# Designing a minibinder against a strand of MreC

A lone threonine interrupts a run of valines and isoleucine in a strand of MreC, a cell shape-determining protein from Enterococcus faecium. Here a 64-residue minibinder is modelled against that strand. Every structure and outcome below comes from a computed prediction, and none from an experiment.

Target sequence: MSLLVSPDSWQDMLIVDKVSKDGIEANMAVMSQKGLIGRVIEVNTASSKIELLSSSNESSNHFPVRVSSANGEAFGLLKNYDEKLHALVVTQLTGDTDIKEGDVVQTSGLGGNSPANLPIGTVIKTKPDSYGLDREVYVKPYAEMYDVSVVTIVQRLAED

Starting binder: DNNTLRVYSELLRDGDRPVLRYRIEQGDRVLSADARELERRGDLYYYAPEFNGYRFLFIFRVRQ

Predicted starting complex, target first:
């Protein structure tokens, strides 16, 4: 049993030697000391795969989030990581709530086993998406994505 | 806000005996805080508490 961490996995993925009989399920949140670093995306017979939030794989980083502003909340999806800005990118935001620099971003708890209210980071800017139909929210993460000496997998229990 | 779930942890080392010191908070409420000497399980150490409707699984690896 081992937590397998390699330099190549810092780009996209961590593989842990824990599976469903150890209580690990897909979409569980993975935390460092400062905040969210990723989620469980695959649980195999002998291992589980964790995708880091710093992954630039657009097809897999759709973590449900909420943004808390002075005038309410907006819900969206953490879709991407912008390596130039060192920022997470949130898209598909609900409504027209005004989102400003410094607004707090947390997990929303939508989408299965991932609990709500886990800290992610703060807004650094917004801009229209590439189609002009929605906006993109750029978020400075609290967590150092490559500091994985201790990780915490968090699950909200349905009845307890 | 009042529902934010925060997990603080640090690994204390006393020779070959790692001690996990942790605190789990929700808002300004402390759900659990403890310091535990961890038992080695291969190259990894585990502690899996359940508090207040959440399951946590602390996993760490001694860096070398």
């Amino acid at each position: 049993m081992s937590l397998l961490v390699s330099p190549d996995s810092w780009q996209d993925m961590l593989i842990v030697d824990k599976v469903s009989k150890d209580g690990i399920e897909a979409n569980m949140a993975v935390m460092s000391q400062k905040g969210l670093i990723g989620r469980v995306i695959e649980v195999n017979t002998a291992s589980s795969k964790i995708e880091l939030l710093s992954s630039s794989n657009e097809s897999s980083n759709h973590f449900p989030v909420r943004v808390s502003s002075a005038n309410g909340e907006a819900f969206g999806l953490l879709k991407n990581y912008d390596e130039k800005l060192h920022a997470l990118v949130v898209t598909q935001l609900t409504g027209d709530t005004d989102i400003k620099e410094g607004d707090v971003v947390q997990t929303s708890g939508l989408g299965g086993n991932s609990p709500a209210n886990l800290p992610i980071g703060t807004v650094i800017k917004t801009k229209p998406d590439s189609y002009g139909l929605d906006r993109e929210v750029y978020v400075k993460p609290y967590a150092e994505m490559y500091d994985v000496s201790v990780v915490t997998i968090v699950q909200r229990l349905a009845e307890d | 806000d009042n529902n934010t779930l925060r997990v603080y942890s640090e690994l204390l080392r006393d020779g070959d005996r790692p001690v996990l010191r942790y605190r789990i908070e929700q808002g300004d409420r402390v759900l659990s805080a403890d310091a535990r000497e961890l038992e080695r399980r291969g190259d990894l150490y585990y502690y899996a508490p359940e508090f207040n409707g959440y399951r946590f699984l602390f996993i760490f690896r001694v860096r070398q």

That threonine is target T152, and binder V7, F56 and F58 gather around it. The binder's sixth strand pairs with the backbone of target V151, I153 and Q155, while its first strand reaches target Q33 and N117. Each round applies one or more substitutions to the running best, initially the starting binder.

## The paired strand and outlying positions

In round 1, L57V makes the binder bind better in the prediction and enters the running best. Binder L57, in strand 6, rests against target I24 and I153. Valine keeps the backbone hydrogen bond to I153 but gives up that packing, so the contacts do not explain the gain.

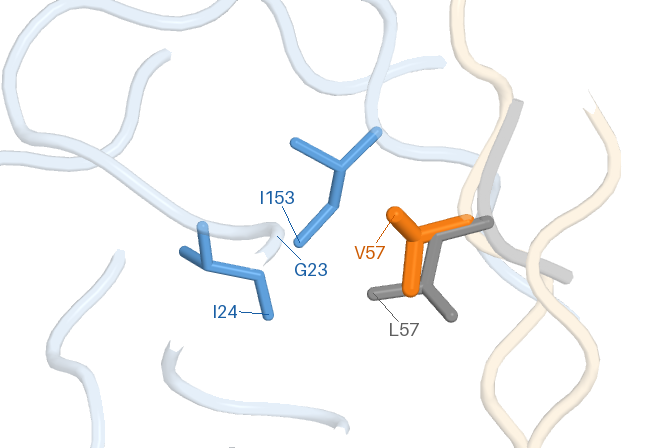
L57V beside target G23, I24 and I153, with the old side chain gray, the new one orange and target residues blue. Only one of the repeated predictions is pictured each time, with dashes for its possible hydrogen bonds; the text follows the consensus of the predictions, so the two can differ.

In round 2, the N3H, S9A and I59Y variant is predicted to bind far worse and is discarded. Beforehand, binder loop residue N3 grazes target N117, S9 in strand 1 has a backbone hydrogen bond to target Q33, and I59 in strand 6 pairs with target V151 and packs against V151 and I153. The variant cannot be placed reliably on the target. Tyrosine may be too bulky at the strand pairing, but no substitution is tested alone.

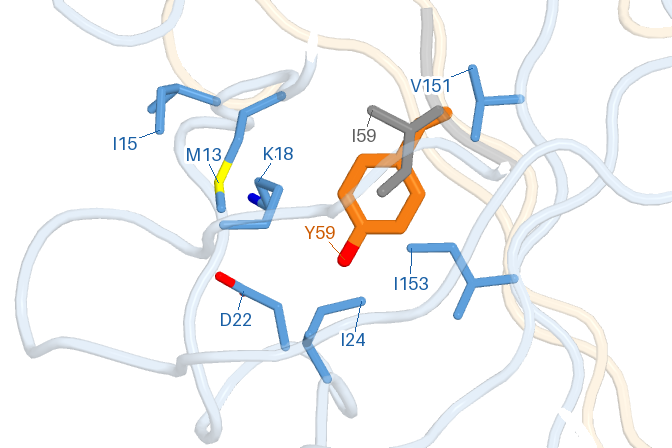
I59Y among target residues including I15, V151 and I153.

In round 3, R63P improves predicted binding and is carried forward. Neither residue at this terminal loop position holds a lasting contact, but binder R61 now lies against target L3. Proline restricts the backbone and may help by steadying the tail.

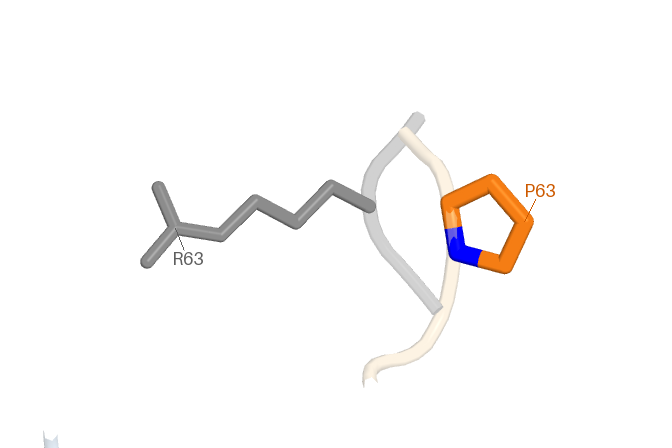
R63P, with the old binder laid onto the new pose and no target residue near enough to draw.

In round 4, the R17A variant roughly keeps its computed affinity, and the running best stands. This strand 2 position has no stable target contact with either side chain, which probably explains its tolerance, although binder R61 loses its contact with target L3.

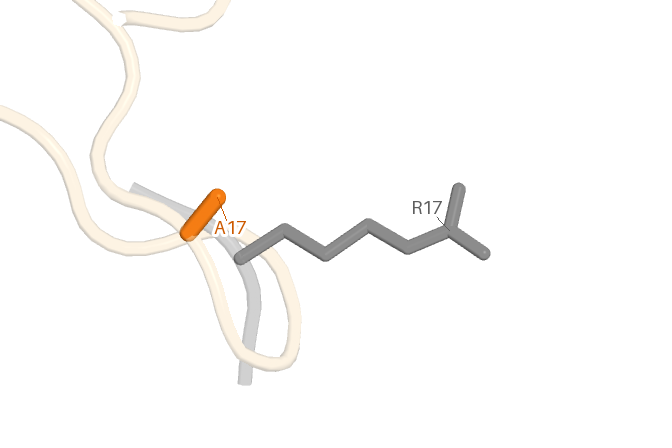
R17A, with no target residue near enough to draw.

## The loops and the sixth strand's side chains

In round 5, D43E makes modelled binding worse and is dropped. Binder D43 sits in a loop near the like charge of target D17. The longer glutamate just brushes target S2, and binder Y54 gains packing against target P115. These changes offer no clear reason for the loss.

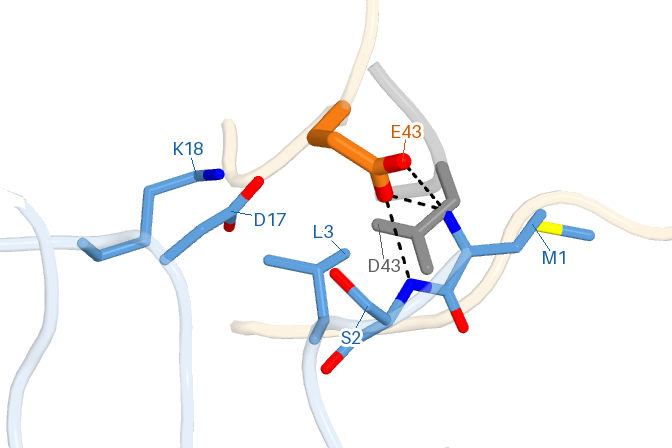
D43E near target M1, S2, L3, D17 and K18.

In round 6, the F60T and V62E variant is predicted to bind better and becomes the running best. Binder F60, in strand 6, touches target V150. Threonine preserves that contact and adds a hydrogen bond to the backbone of target S149, while loop position 62 stays unengaged. Binder S9 gains packing against target V150, though binder R55 loses a salt bridge to target E25 and binder R61 a backbone bond to target S149. Threonine's methyl and hydroxyl plausibly suit this partly polar spot, but the gain belongs to the pair.

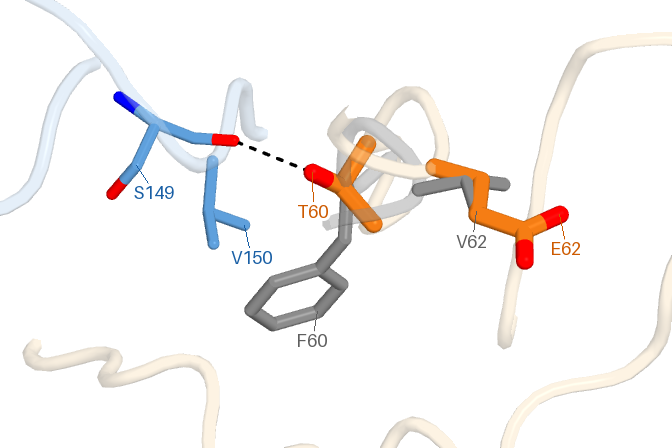
F60T and V62E with target S149 and V150.

In round 7, D1W with R55Y weakens predicted binding, and neither is kept. At the binder's first residue, tryptophan trades a salt bridge with target R66 for packing against target S68. In strand 6, tyrosine retains arginine's backbone pairing with target Q155 and contact with L157, and it also touches target G23 and bonds to the backbone of D22. Added contacts need not mean a better design, and either substitution could be responsible.

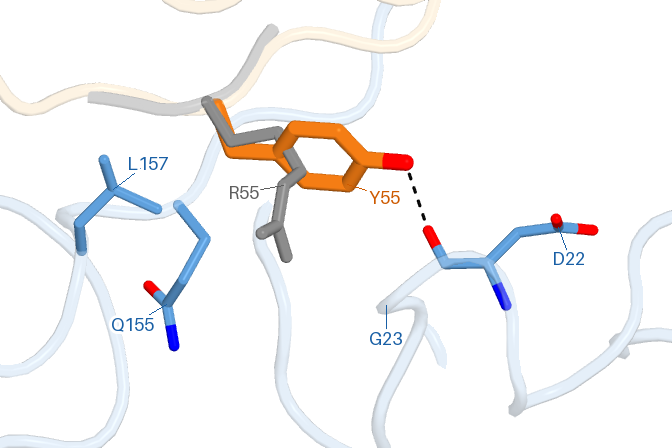
R55Y beside target D22, G23, Q155 and L157.

In round 8, the D43T, R55K and V57L variant holds about the same predicted affinity and is not adopted. Threonine replaces the charge repulsion with target D17 by a hydrogen bond, lysine keeps arginine's contacts with target Q155 and L157, and leucine restores packing against target I24 and I153. The chemistry looks favorable, yet the effects may be small or may cancel.

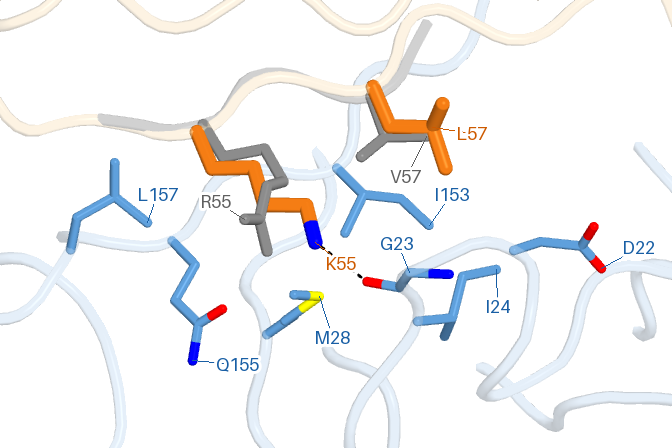
R55K and V57L with target residues including I24, I153, Q155 and L157.

In round 9, R55V and F56I together make computed binding far worse and are rejected. In the running best, binder R55 pairs with target Q155 and leans on L157, while binder F56 covers target T152 and V154. The variant has no dependable bound arrangement. Two shorter, beta-branched side chains may fail to span this surface, though their shares cannot be separated.

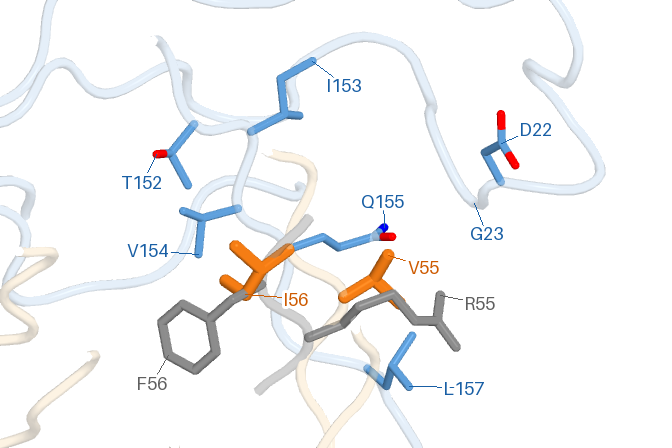
R55V and F56I with target residues including T152, V154, Q155 and L157.

In round 10, the F56H and F58M variant is expected to bind far worse, leaving the running best unchanged. Histidine still meets target T152 and V154, but methionine keeps only T152 of the target V150 and T152 that binder F58 covers. Binder V7 also loses target T152, and binder R41 and N52 lose polar links to target D22 and R156, despite new packing by binder Y54 and R55. The patch appears to prefer the two large, nonpolar rings to a more polar ring and a flexible chain.

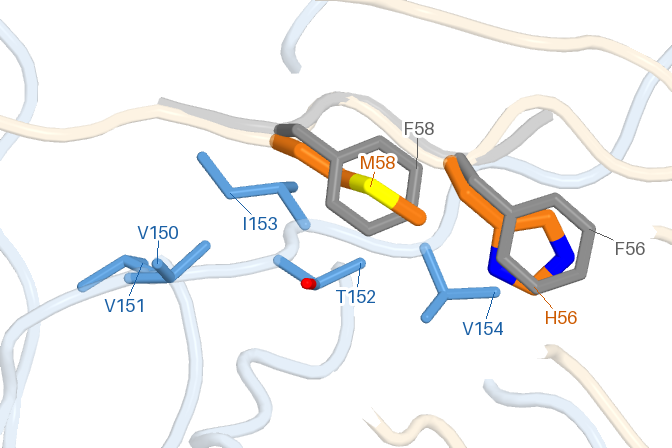
F56H and F58M against target V150 through V154.

## The first strand and the flanking contacts

In round 11, D1S with V7I improves modelled binding, and both join the running best. Serine gives up the salt bridge to target R66, so that bridge seems dispensable. In strand 1, isoleucine keeps valine's contact with target T152 and also reaches target M31. Binder R61 gains a hydrogen bond to the backbone of target S2, while binder S9 slips off target V150. Fuller hydrophobic packing by the extra carbon is a reasonable explanation, though V7I is not isolated.

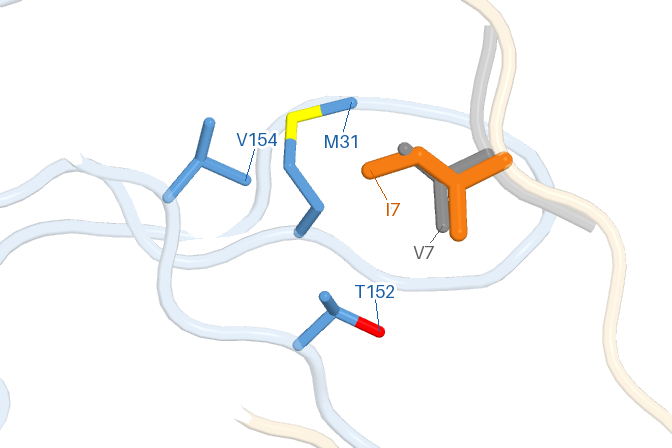
V7I beside target M31, T152 and V154.

In round 12, the T4H variant loses a great deal of predicted affinity and is set aside. Binder T4, in the loop before strand 1, hydrogen bonds to target Q106 and nestles against target P119. Histidine keeps a bond to Q106 but shifts its packing from P119 onto Q106, and binder R61 loses its bond to target S2. A compact side chain that serves both neighbors seems to fit better than a ring.

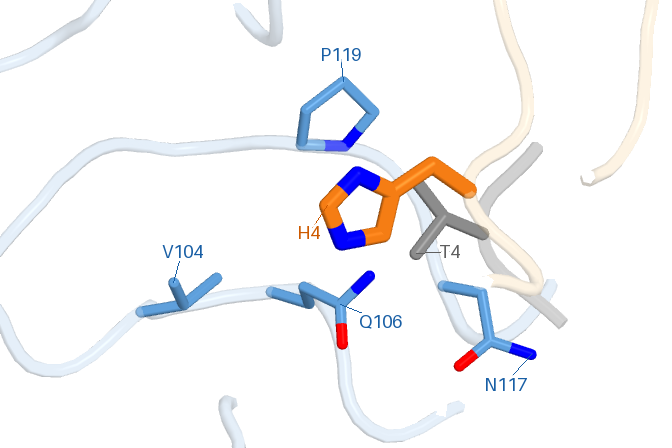
T4H among target V104, Q106, N117 and P119.

In round 13, L11P, R41S and V57L make predicted binding better, and all are carried forward. In strand 1, proline settles against target V150, which leucine only skims. In strand 4, serine gives up arginine's salt bridge to target D22, but removes a positive charge near target K18 and hydrogen bonds to target D17. Binder L57 adds packing against target K18 and I153 to the I24 contact that valine has by now, and binder I59 reaches target V16. Since valine wins alone in round 1, leucine may depend on its new neighbors or simply ride along with them.

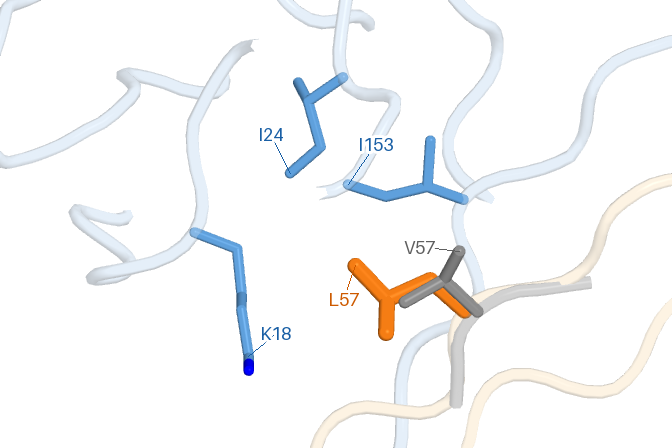
V57L beside target K18, I24 and I153.

## The fifth strand and the rim

In round 14, the Y47V variant is predicted to bind about as well and is not retained. Neither side chain at this strand 5 position engages the target steadily, consistent with the lack of effect.

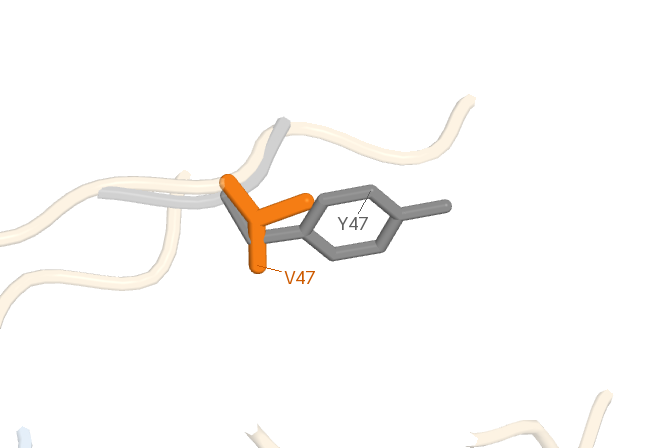
Y47V, with no target residue close enough to show.

In round 15, T60D weakens computed binding, so threonine stays. Aspartate still touches target V150 but loses the hydrogen bond to the backbone of target S149. Binder R61 gains bonds to the backbone of target V148 and S149, while binder S41 loses target D17. A charged aspartate cannot donate a side-chain hydrogen bond, which suggests that threonine's hydroxyl matters here.

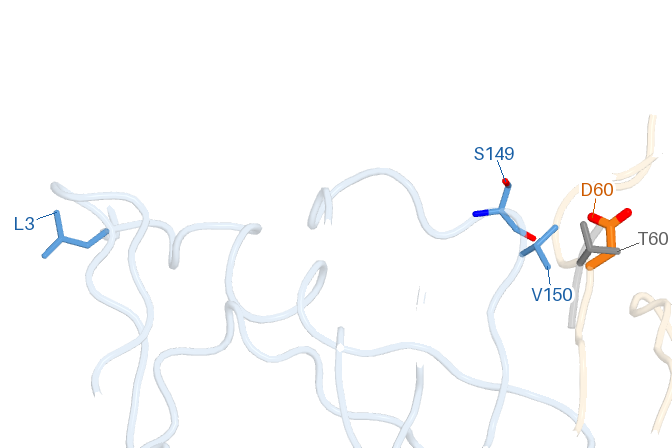
T60D near target L3, S149 and V150.

In round 16, the N3Q and S41N variant roughly keeps its modelled affinity, and the running best stands. Glutamine, like asparagine before it, only grazes target N117. At binder position 41, the hydrogen bond to target D17 fades to a marginal contact, so that bond appears inessential. Binder R55 meanwhile moves a hydrogen bond from target Q155 to the backbone of target D22.

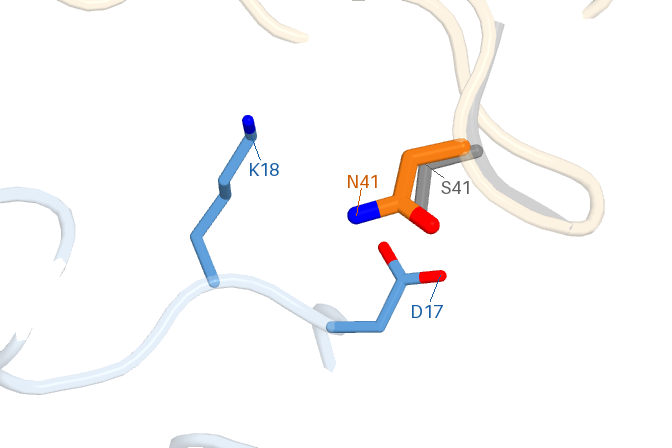
S41N beside target D17 and K18.

In round 17, Y8F and L44F make no appreciable difference to predicted binding and are left out. In strand 1, phenylalanine loses tyrosine's contact with target Q33. In strand 5, the new ring extends beyond leucine's partner, target V16, to target L3, L14 and I15. Binder E50 and Y54 lose their packing against target L157 and P115, so gains and losses may offset each other.

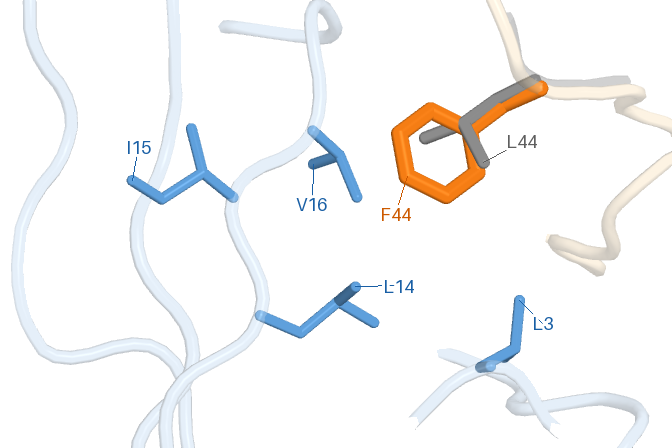
L44F against target L3, L14, I15 and V16.

## The interface as a whole

The overall best is the design from round 13, predicted to bind far better than the start and with a confidently modelled interface. It carries D1S, V7I, L11P, R41S, F60T, V62E and R63P, with position 57 back at leucine.

Final binder: SNNTLRIYSEPLRDGDRPVLRYRIEQGDRVLSADARELERSGDLYYYAPEFNGYRFLFITREPQ

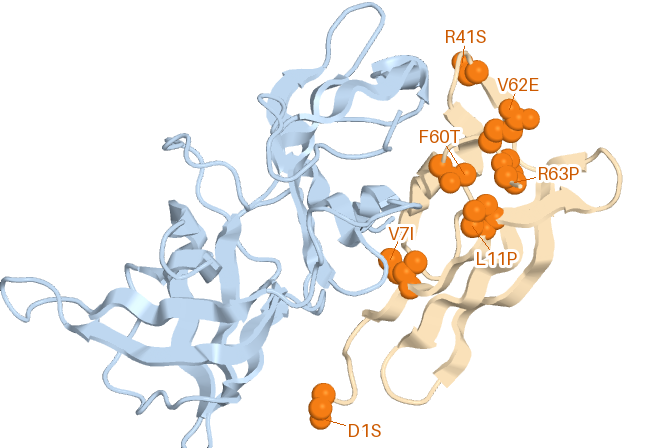
The final complex, with the target pale blue, the binder pale orange and side chains that differ from the start as orange spheres.

The predictions favor a binder strand whose positions 55, 57 and 59 pair with the backbone of target Q155, I153 and V151. They favor nonpolar cover around target T152, supplied by phenylalanines at binder 56 and 58 and an isoleucine at 7 that reaches target M31. Binder 57 accepts valine or leucine, and 55 appears to accept arginine or lysine.

At the edges, the predictions favor threonine at binder 4, against target Q106 and P119, and at binder 60, against target S149 and V150. Proline is favored at binder 63. Proline at 11 and a small, neutral polar residue at 41 have support only in combination.

The substitutions to avoid are T4H, D43E and T60D, each unfavorable alone. Combined changes also caution against replacing the binder's central phenylalanines or putting tyrosine at its position 59.